Q: The target is a DUF4847 domain-containing protein from Bacteroides, possibly just one domain of it: MTGKMNIKTIGSLLLTFVMLFTFSACNDEDDVLEIFNGKTWKLTRLTTEGSKRQFYEGLWGSEKEEETSRDRLKQDGNFVLDFNLANVNGETTGTAEAHGFQASINNARVVVDGNKRTISITGKVSGSEKDQLGRAFINGLPNVFKYEGDSNSLTLYFKDGNTTKVMGFAAQ

The starting design is a 67-residue minibinder: NPPGMSKPDQAEEEFQRQEYRNEIQRLQRIANKLIRRFEAIGSALSRRMIAFLEMLLRELEEMLAAV

This is the structural model for those sequences.
């Protein structure tokens, strides 16, 4: 052992192992049902596509509003998303439940194409949301069109006017 | 957090630190899956590959503890 390595070097070595030994099992988490089902997805970021920031600039009008949203985000049950999908006749469809702070989308219809990594969520908002992060979350969900992820991490891409934004989630 | 850093900047730095932890843990999961595959093979070469992967896991654990 010659010394400490950095994360990029270790990542490259692991990728090399996967490629050289053709271990498809390391990619088994691409199964759509294993990604979406059986967990509660907690929001971790909501930002512009390609940005490394947690939240896009201008989401809040003040630091006080931001602090309030962040406190609410920390509470169990806030800013969560659950899926119940099934494969039927080659199609992956089902339902979703989403809860922001005070608003929700219940029993939304979900359609997923695992080959193209596309997703649609169709549902009506129940309640009203005065929290700015809650509004961004709840209003963005019906506009999702693409996803990336594995069993531990989910990213949903959504349209916001002429801009593409992303919601990032961690499995609970 | 550094003195004088705003609350939004502090929260952003905490987020970036957590994203770094998440990536380390993802690499640990990949390494563990590779080890399980090599264990199933059971050859002398596979045992050498496992030893190397276990060294990488130790490096990743040290990185994780240092975050």
């Amino acid at each position: 052992m010659t010394g400490k390595m950095n994360i990029k070097t270790i990542g490259s070595l692991l990728l090399t192992f996967v490629m050289l030994f053709t271990f498809s099992a390391c990619n088994d988490e691409d199964d759509v049902l294993e990604i979406f089902n059986g967990k509660t997805w907690k929001l971790t970021r909501l930002t512009t596509e390609g940005s490394k920031r947690q939240f896009y600039e201008g989401l809040w009008g003040s630091e006080k509003e931001e602090e309030t949203s962040r406190d609410r985000l920390k509470q169990d049950g806030n800013f969560v998303l659950d899926f119940n999908l099934a494969n039927v006749n080659g199609e992956t469809t089902g339902t979703a439940e989403a809860h922001g702070f005070q608003a929700s989308i219940n029993n939304a219809r979900v359609v997923v194409d695992g080959n193209k990594r596309t997703i649609s969520i169709t549902g009506k908002v129940s309640g009203s949301e005065k929290d700015q992060l809650g509004r961004a979350f709840i209003n963005g969900l019906p506009n999702v069109f693409k996803y990336e992820g594995d069993s531990n991490s989910l990213t949903l891409y959504f349209k916001d006017g002429n801009t593409t934004k992303v919601m990032g989630f961690a499995a609970q | 957090n550094p003195p004088g850093m705003s609350k939004p900047d502090q929260a952003e730095e905490e987020f970036q630190r957590q994203e770094y932890r998440n990536e380390i843990q993802r690499l640990q999961r990949i390494a563990n899956k590779l080890i399980r595959r090599f264990e199933a093979i059971g050859s002398a070469l596979s045992r050498r590959m496992i030893a190397f992967l276990e060294m990488l896991l130790r490096e990743l654990e040290e990185m994780l503890a240092a975050v």

Where do they meet?

A: Both binder helices cover a hydrophobic stretch of the target, from Ile7 to Phe21. The first helix also reaches polar target residues, including Arg45, Gln54, Arg70 and Asn152. All structures and effects on binding here are computed, not measured. Each round changes the reference, the best binder design so far.

Q: Is A11E harmful or helpful?

A: Neither, by prediction, so it is not kept. Like the alanine, the binder's Glu11 in helix 1 rests against target Arg70, and it adds a salt bridge to Lys74. Exposed ion pairs often gain little, since water competes for both charges.

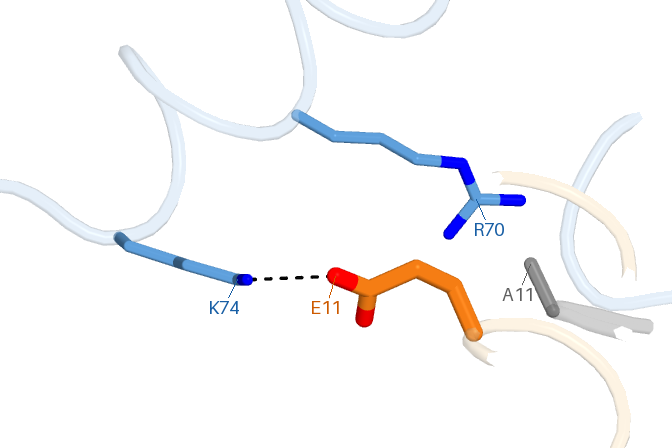
A11E beside target Arg70 and Lys74, with the old side chain gray, the new one orange and target residues blue. In every panel, a dashed line is a polar contact in that particular model; the text goes by what most predictions agree on, which may be fewer bonds.

Q: Would K7Q, F15M and Y20S together bind better or worse than the reference?

A: Far worse, in the prediction, with no reliable pose. In helix 1, Lys7 touches target Glu67, Phe15 lies on target Arg45 and Gln54, and Tyr20 on target Ile7. Losing both rings may be the cost, but the changes are not separated.

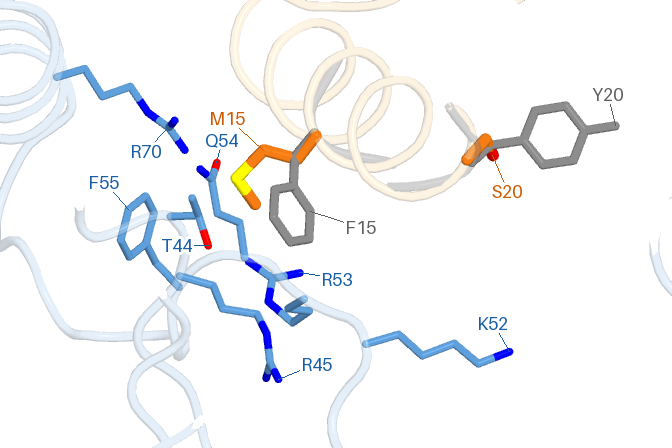
F15M and Y20S overlaid on the earlier pose, near target Arg45, Arg53 and Gln54.

Q: Explain what R29W does to binding.

A: It enhances predicted binding and becomes the reference. Arg29, midway along helix 1, hydrogen-bonds to target Asn152. Trp29 instead packs against target Asp31, Glu34, Ile35 and Asp150, hydrogen-bonding to Glu34. Its broad ring and NH donor probably suit this partly acidic, partly hydrophobic surface. The binder's Glu19 also gains a salt bridge to target Arg45, and its Arg26 settles against target Gly149 and Asp150.

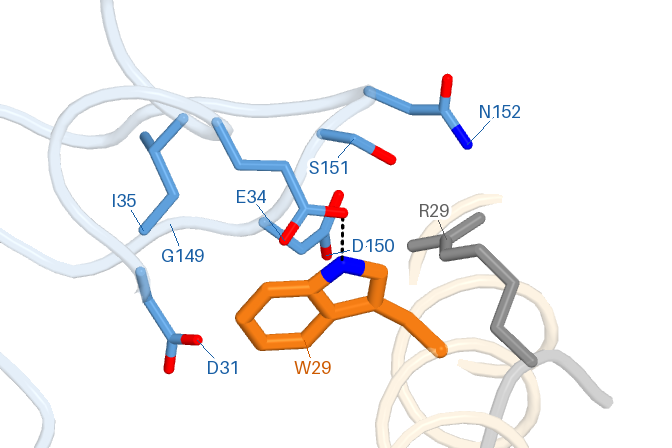
R29W among target Asp31, Glu34, Ile35, Asp150 and Asn152.

Q: Does binding survive E12G, R26D and L53T intact?

A: No, it is predicted to weaken sharply, and the pose becomes uncertain. The binder's Glu12 hydrogen-bonds to the target's Gln54 backbone, its Arg26 pairs with target Asp150, and its Leu53, in helix 2, covers target Phe17. Glycine can loosen a helix, aspartate would face another acid, and threonine offers less hydrophobic surface. Any could contribute.

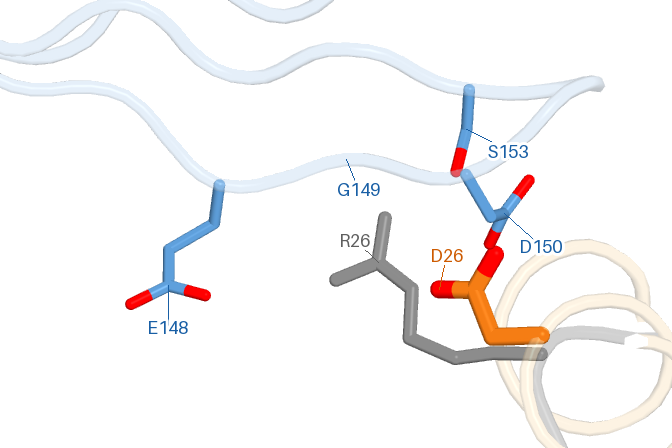
R26D overlaid on the earlier pose, near target Glu148, Gly149, Asp150 and Ser153.

Q: Claim: the variant with P8E, L27N and W29R binds better than the reference. Agree or disagree?

A: Disagree; it is predicted to bind worse. Replacing the binder's Pro8 puts an acid near target Glu63 and Glu66. Leu27 touches target Ile7, Ile10, Gly11 and Leu14, whereas polar Asn27 keeps only Leu14. Arg29 trades the ring's packing for contacts with target Asp150 and Asn152. All three are plausible costs.

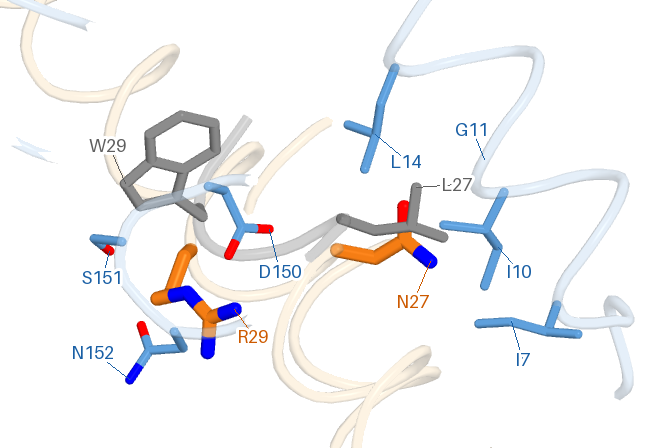
W29R and L27N with target Ile7, Ile10, Leu14, Asp150 and Asn152.

Q: Does R37V help or harm?

A: It harms predicted binding. Arg37, late in helix 1, lies against target Phe23, while the shorter valine only grazes target Phe21 and Cys26. The binder's Met49 also loses target Phe21. Reach seems to matter here.

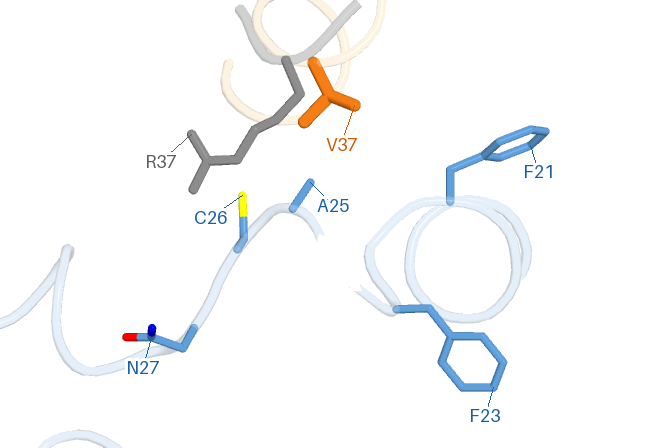
R37V near target Phe21, Phe23 and Cys26.

Q: Would A11E, L27Y and L34F together bind better or worse?

A: Better, as modelled, and all three enter the reference. Glu11 forms salt bridges with target Arg70 and Lys74. Tyr27 covers the same target residues as the leucine, while Phe34 keeps target Phe17 and Val18 and adds Phe21. The binder's Arg36 also pairs with target Glu34. Since A11E alone was neutral earlier, the rings may cover the hydrophobic stretch better, but neither is isolated.

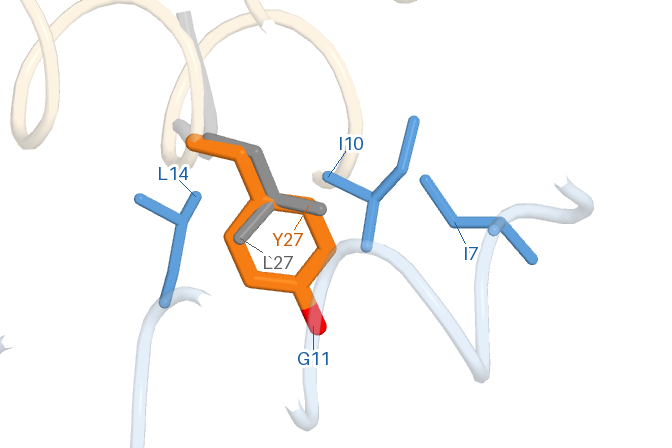
L27Y against target Ile7, Ile10, Gly11 and Leu14.

Q: What does F38M do to binding?

A: It leaves predicted binding about the same and is not kept. The binder's Phe38 packs on target Phe17 and Phe21. Methionine makes no lasting contact, and the binder's Phe34 loses Phe21 too. The contacts don't explain this tolerance.

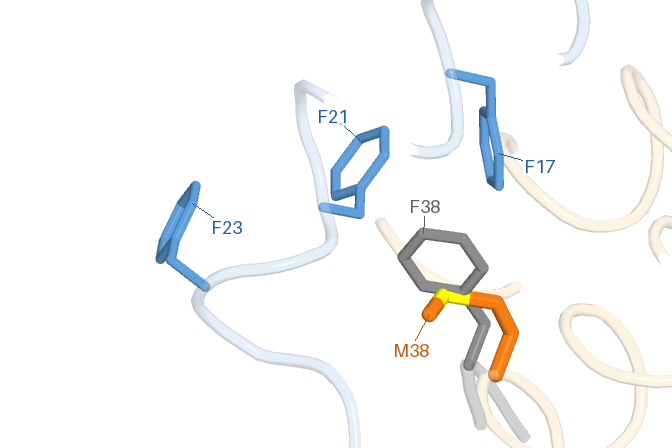
F38M near target Phe17, Phe21 and Phe23.

Q: Does binding survive W29R alone?

A: No, predicted binding falls steeply. Arg29 forms a salt bridge with target Asp150 but gives up the ring's contacts with Asp31, Glu34 and Ile35. The binder's Glu19 loses its salt bridge, and its Arg26 loses packing. Matching this patch's charge apparently cannot replace covering it.

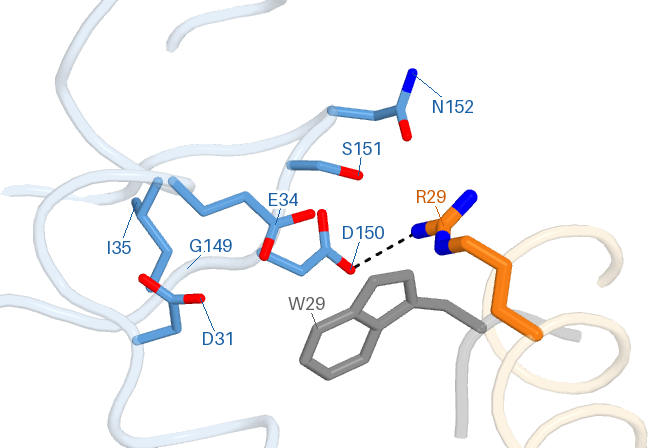
W29R among target Asp31, Glu34, Ile35 and Asp150.

Q: Claim: P8R, Y27L and W29R make a better binder. Agree?

A: Disagree; the prediction is far worse. Where Pro8 skims target Glu63, Arg8 pairs with target Glu66, and Leu27 keeps the tyrosine's partners. Arg29 again abandons the ring's contacts, and the binder's Arg26 loses target Asp150. W29R could account for this alone, leaving the other effects unclear.

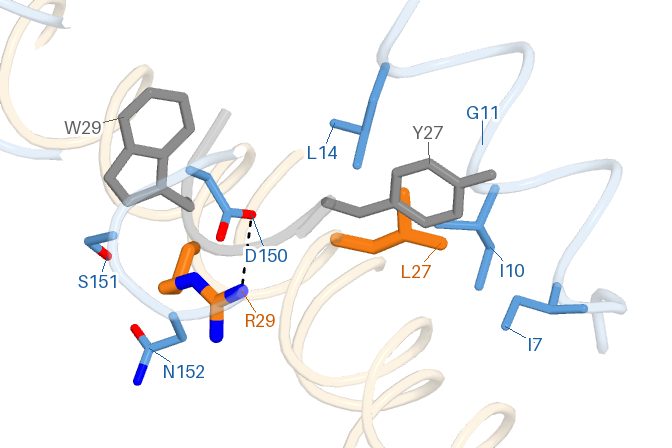
W29R and Y27L with target Ile7, Ile10, Leu14, Asp150 and Asn152.

Q: Are F15H, F34I and M55F harmful or helpful?

A: Harmful, the prediction says. His15 keeps target Arg45 and Gln54, and Phe55 in helix 2 keeps target Met5. Ile34 retains target Phe17 and Val18 but swaps Phe21 for Phe23, and the binder's Arg37 loses a salt bridge to target Asp28. The fit around position 34 may suffer, though no single cause is established.

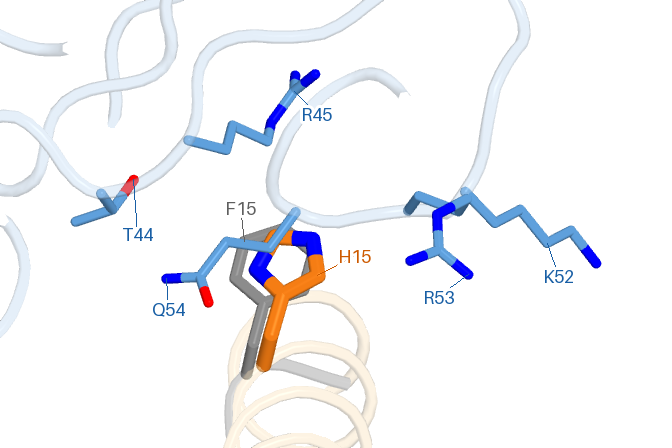
F15H near target Arg45, Arg53 and Gln54.

Q: Would K7Q alone bind better or worse than the reference?

A: Neither; it is predicted about the same, and the reference stays. The binder's Lys7 sits near the like charge of target Lys74, while glutamine makes no steady contact. That repulsion seems minor. This also points to F15M or Y20S in the earlier loss, although the reference has since changed.

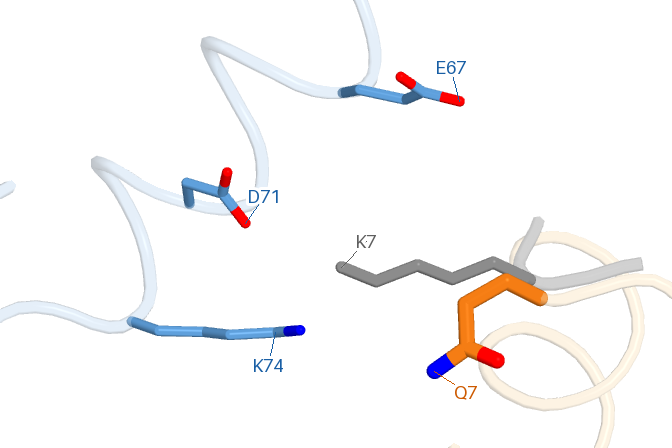
K7Q near target Glu67, Asp71 and Lys74.

Q: Explain what Y20F, F52T and L60V do.

A: They impair predicted binding. The binder's Tyr20 touches target Ile7; in helix 2, Phe52 covers target Leu13 and Phe17, and Leu60 meets target Ile10. None of the replacements holds a contact, and the binder's Phe34 loses target Phe17 and Phe21. Smaller side chains probably leave the hydrophobic stretch poorly covered, though the missing hydroxyl may also matter.

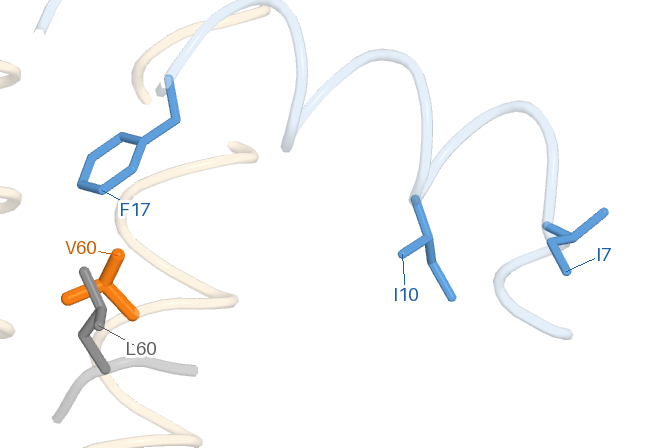
L60V near target Ile7, Ile10 and Phe17.

Q: Does binding come through E11A, W29R and E59Q intact?

A: No, it is predicted to weaken greatly. Ala11 gives up the salt bridges to target Arg70 and Lys74, and Arg29 again loses the ring's packing. Gln59 hydrogen-bonds to the target backbone at Gly3 and Met5, where glutamate made little contact. Those bonds apparently cannot offset the losses.

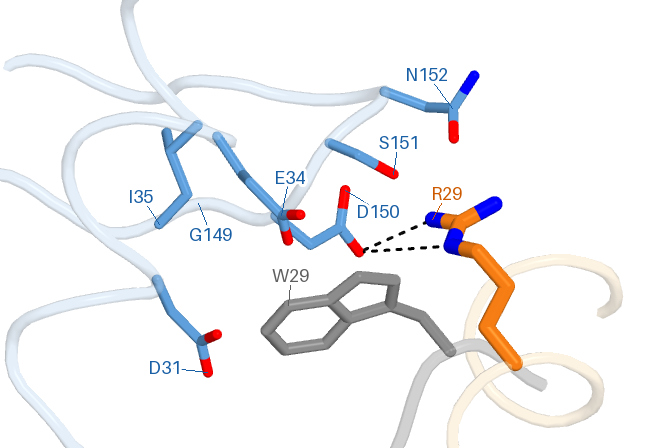
W29R with target Glu34, Ile35, Asp150 and Asn152.

Q: Claim: R26L, R37M and E59Y improve on the reference. Agree or disagree?

A: Disagree; predicted binding is far worse, with no dependable pose. The binder's Arg26 bonds to target Asp150 and Ser153, and its Arg37 to target Asp28, while its Glu59 only brushes the target. Leucine and methionine cannot form those salt bridges, a likely but unisolated cause.

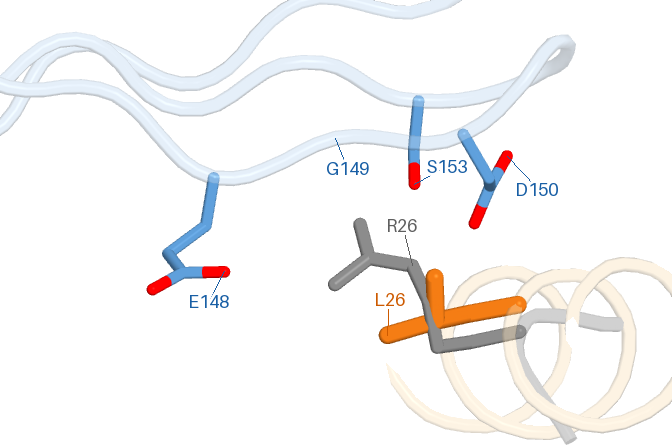
R26L overlaid on the earlier pose, near target Gly149, Asp150 and Ser153.

Q: Are E23I, M49S and E62R harmful or helpful?

A: Neither, as computed, so they are not kept. Ile23 touches target Ile7 as the glutamate does. Ser49 keeps target Phe17 but loses methionine's contact with Phe21, and Arg62 drops a marginal contact with target Lys4. These positions seem tolerant, unless their effects cancel.

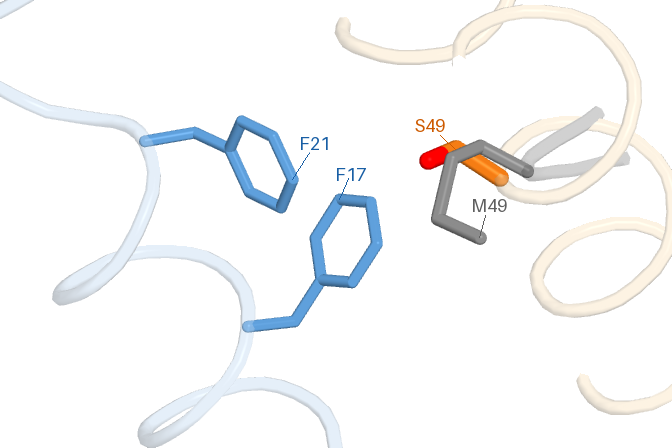
M49S beside target Phe17 and Phe21.

Q: Which design is best overall?

A: The one carrying A11E, L27Y, R29W and L34F. It has a confidently modelled interface and is predicted to bind far better than the start: NPPGMSKPDQEEEEFQRQEYRNEIQRYQWIANKFIRRFEAIGSALSRRMIAFLEMLLRELEEMLAAV

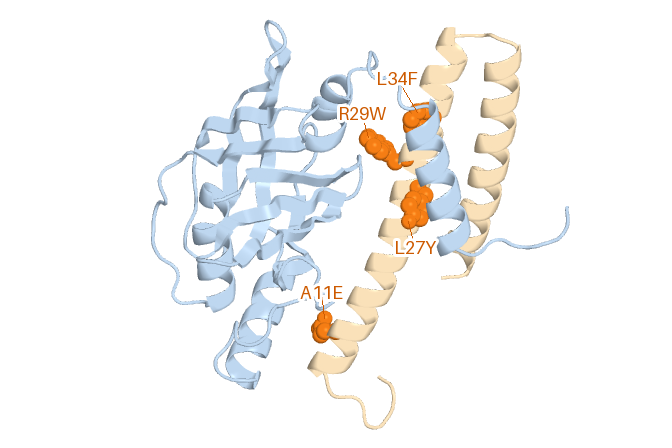
The final complex, target pale blue and binder pale orange, with side chains that differ from the start as orange spheres.

Q: What does this target want from a binder?

A: The predictions most clearly favor tryptophan at binder position 29, against target Asp31, Glu34, Ile35 and Asp150. They also favor a long side chain at 37, where arginine reaches target Asp28.

Grouped changes suggest keeping the binder's Arg26 opposite target Asp150, its rings at 15 and 20, and bulky hydrophobic or aromatic residues at 27, 34, 52, 53 and 60 over the target's Ile7 to Phe21 stretch. Binder positions 7, 11, 23, 38, 49 and 62 look more forgiving.

The predictions argue against trading Trp29 for arginine, shortening Arg37, stripping positive charge from beside the target's acids, or thinning the hydrophobic cover. An extra salt bridge alone is no assurance of better predicted binding.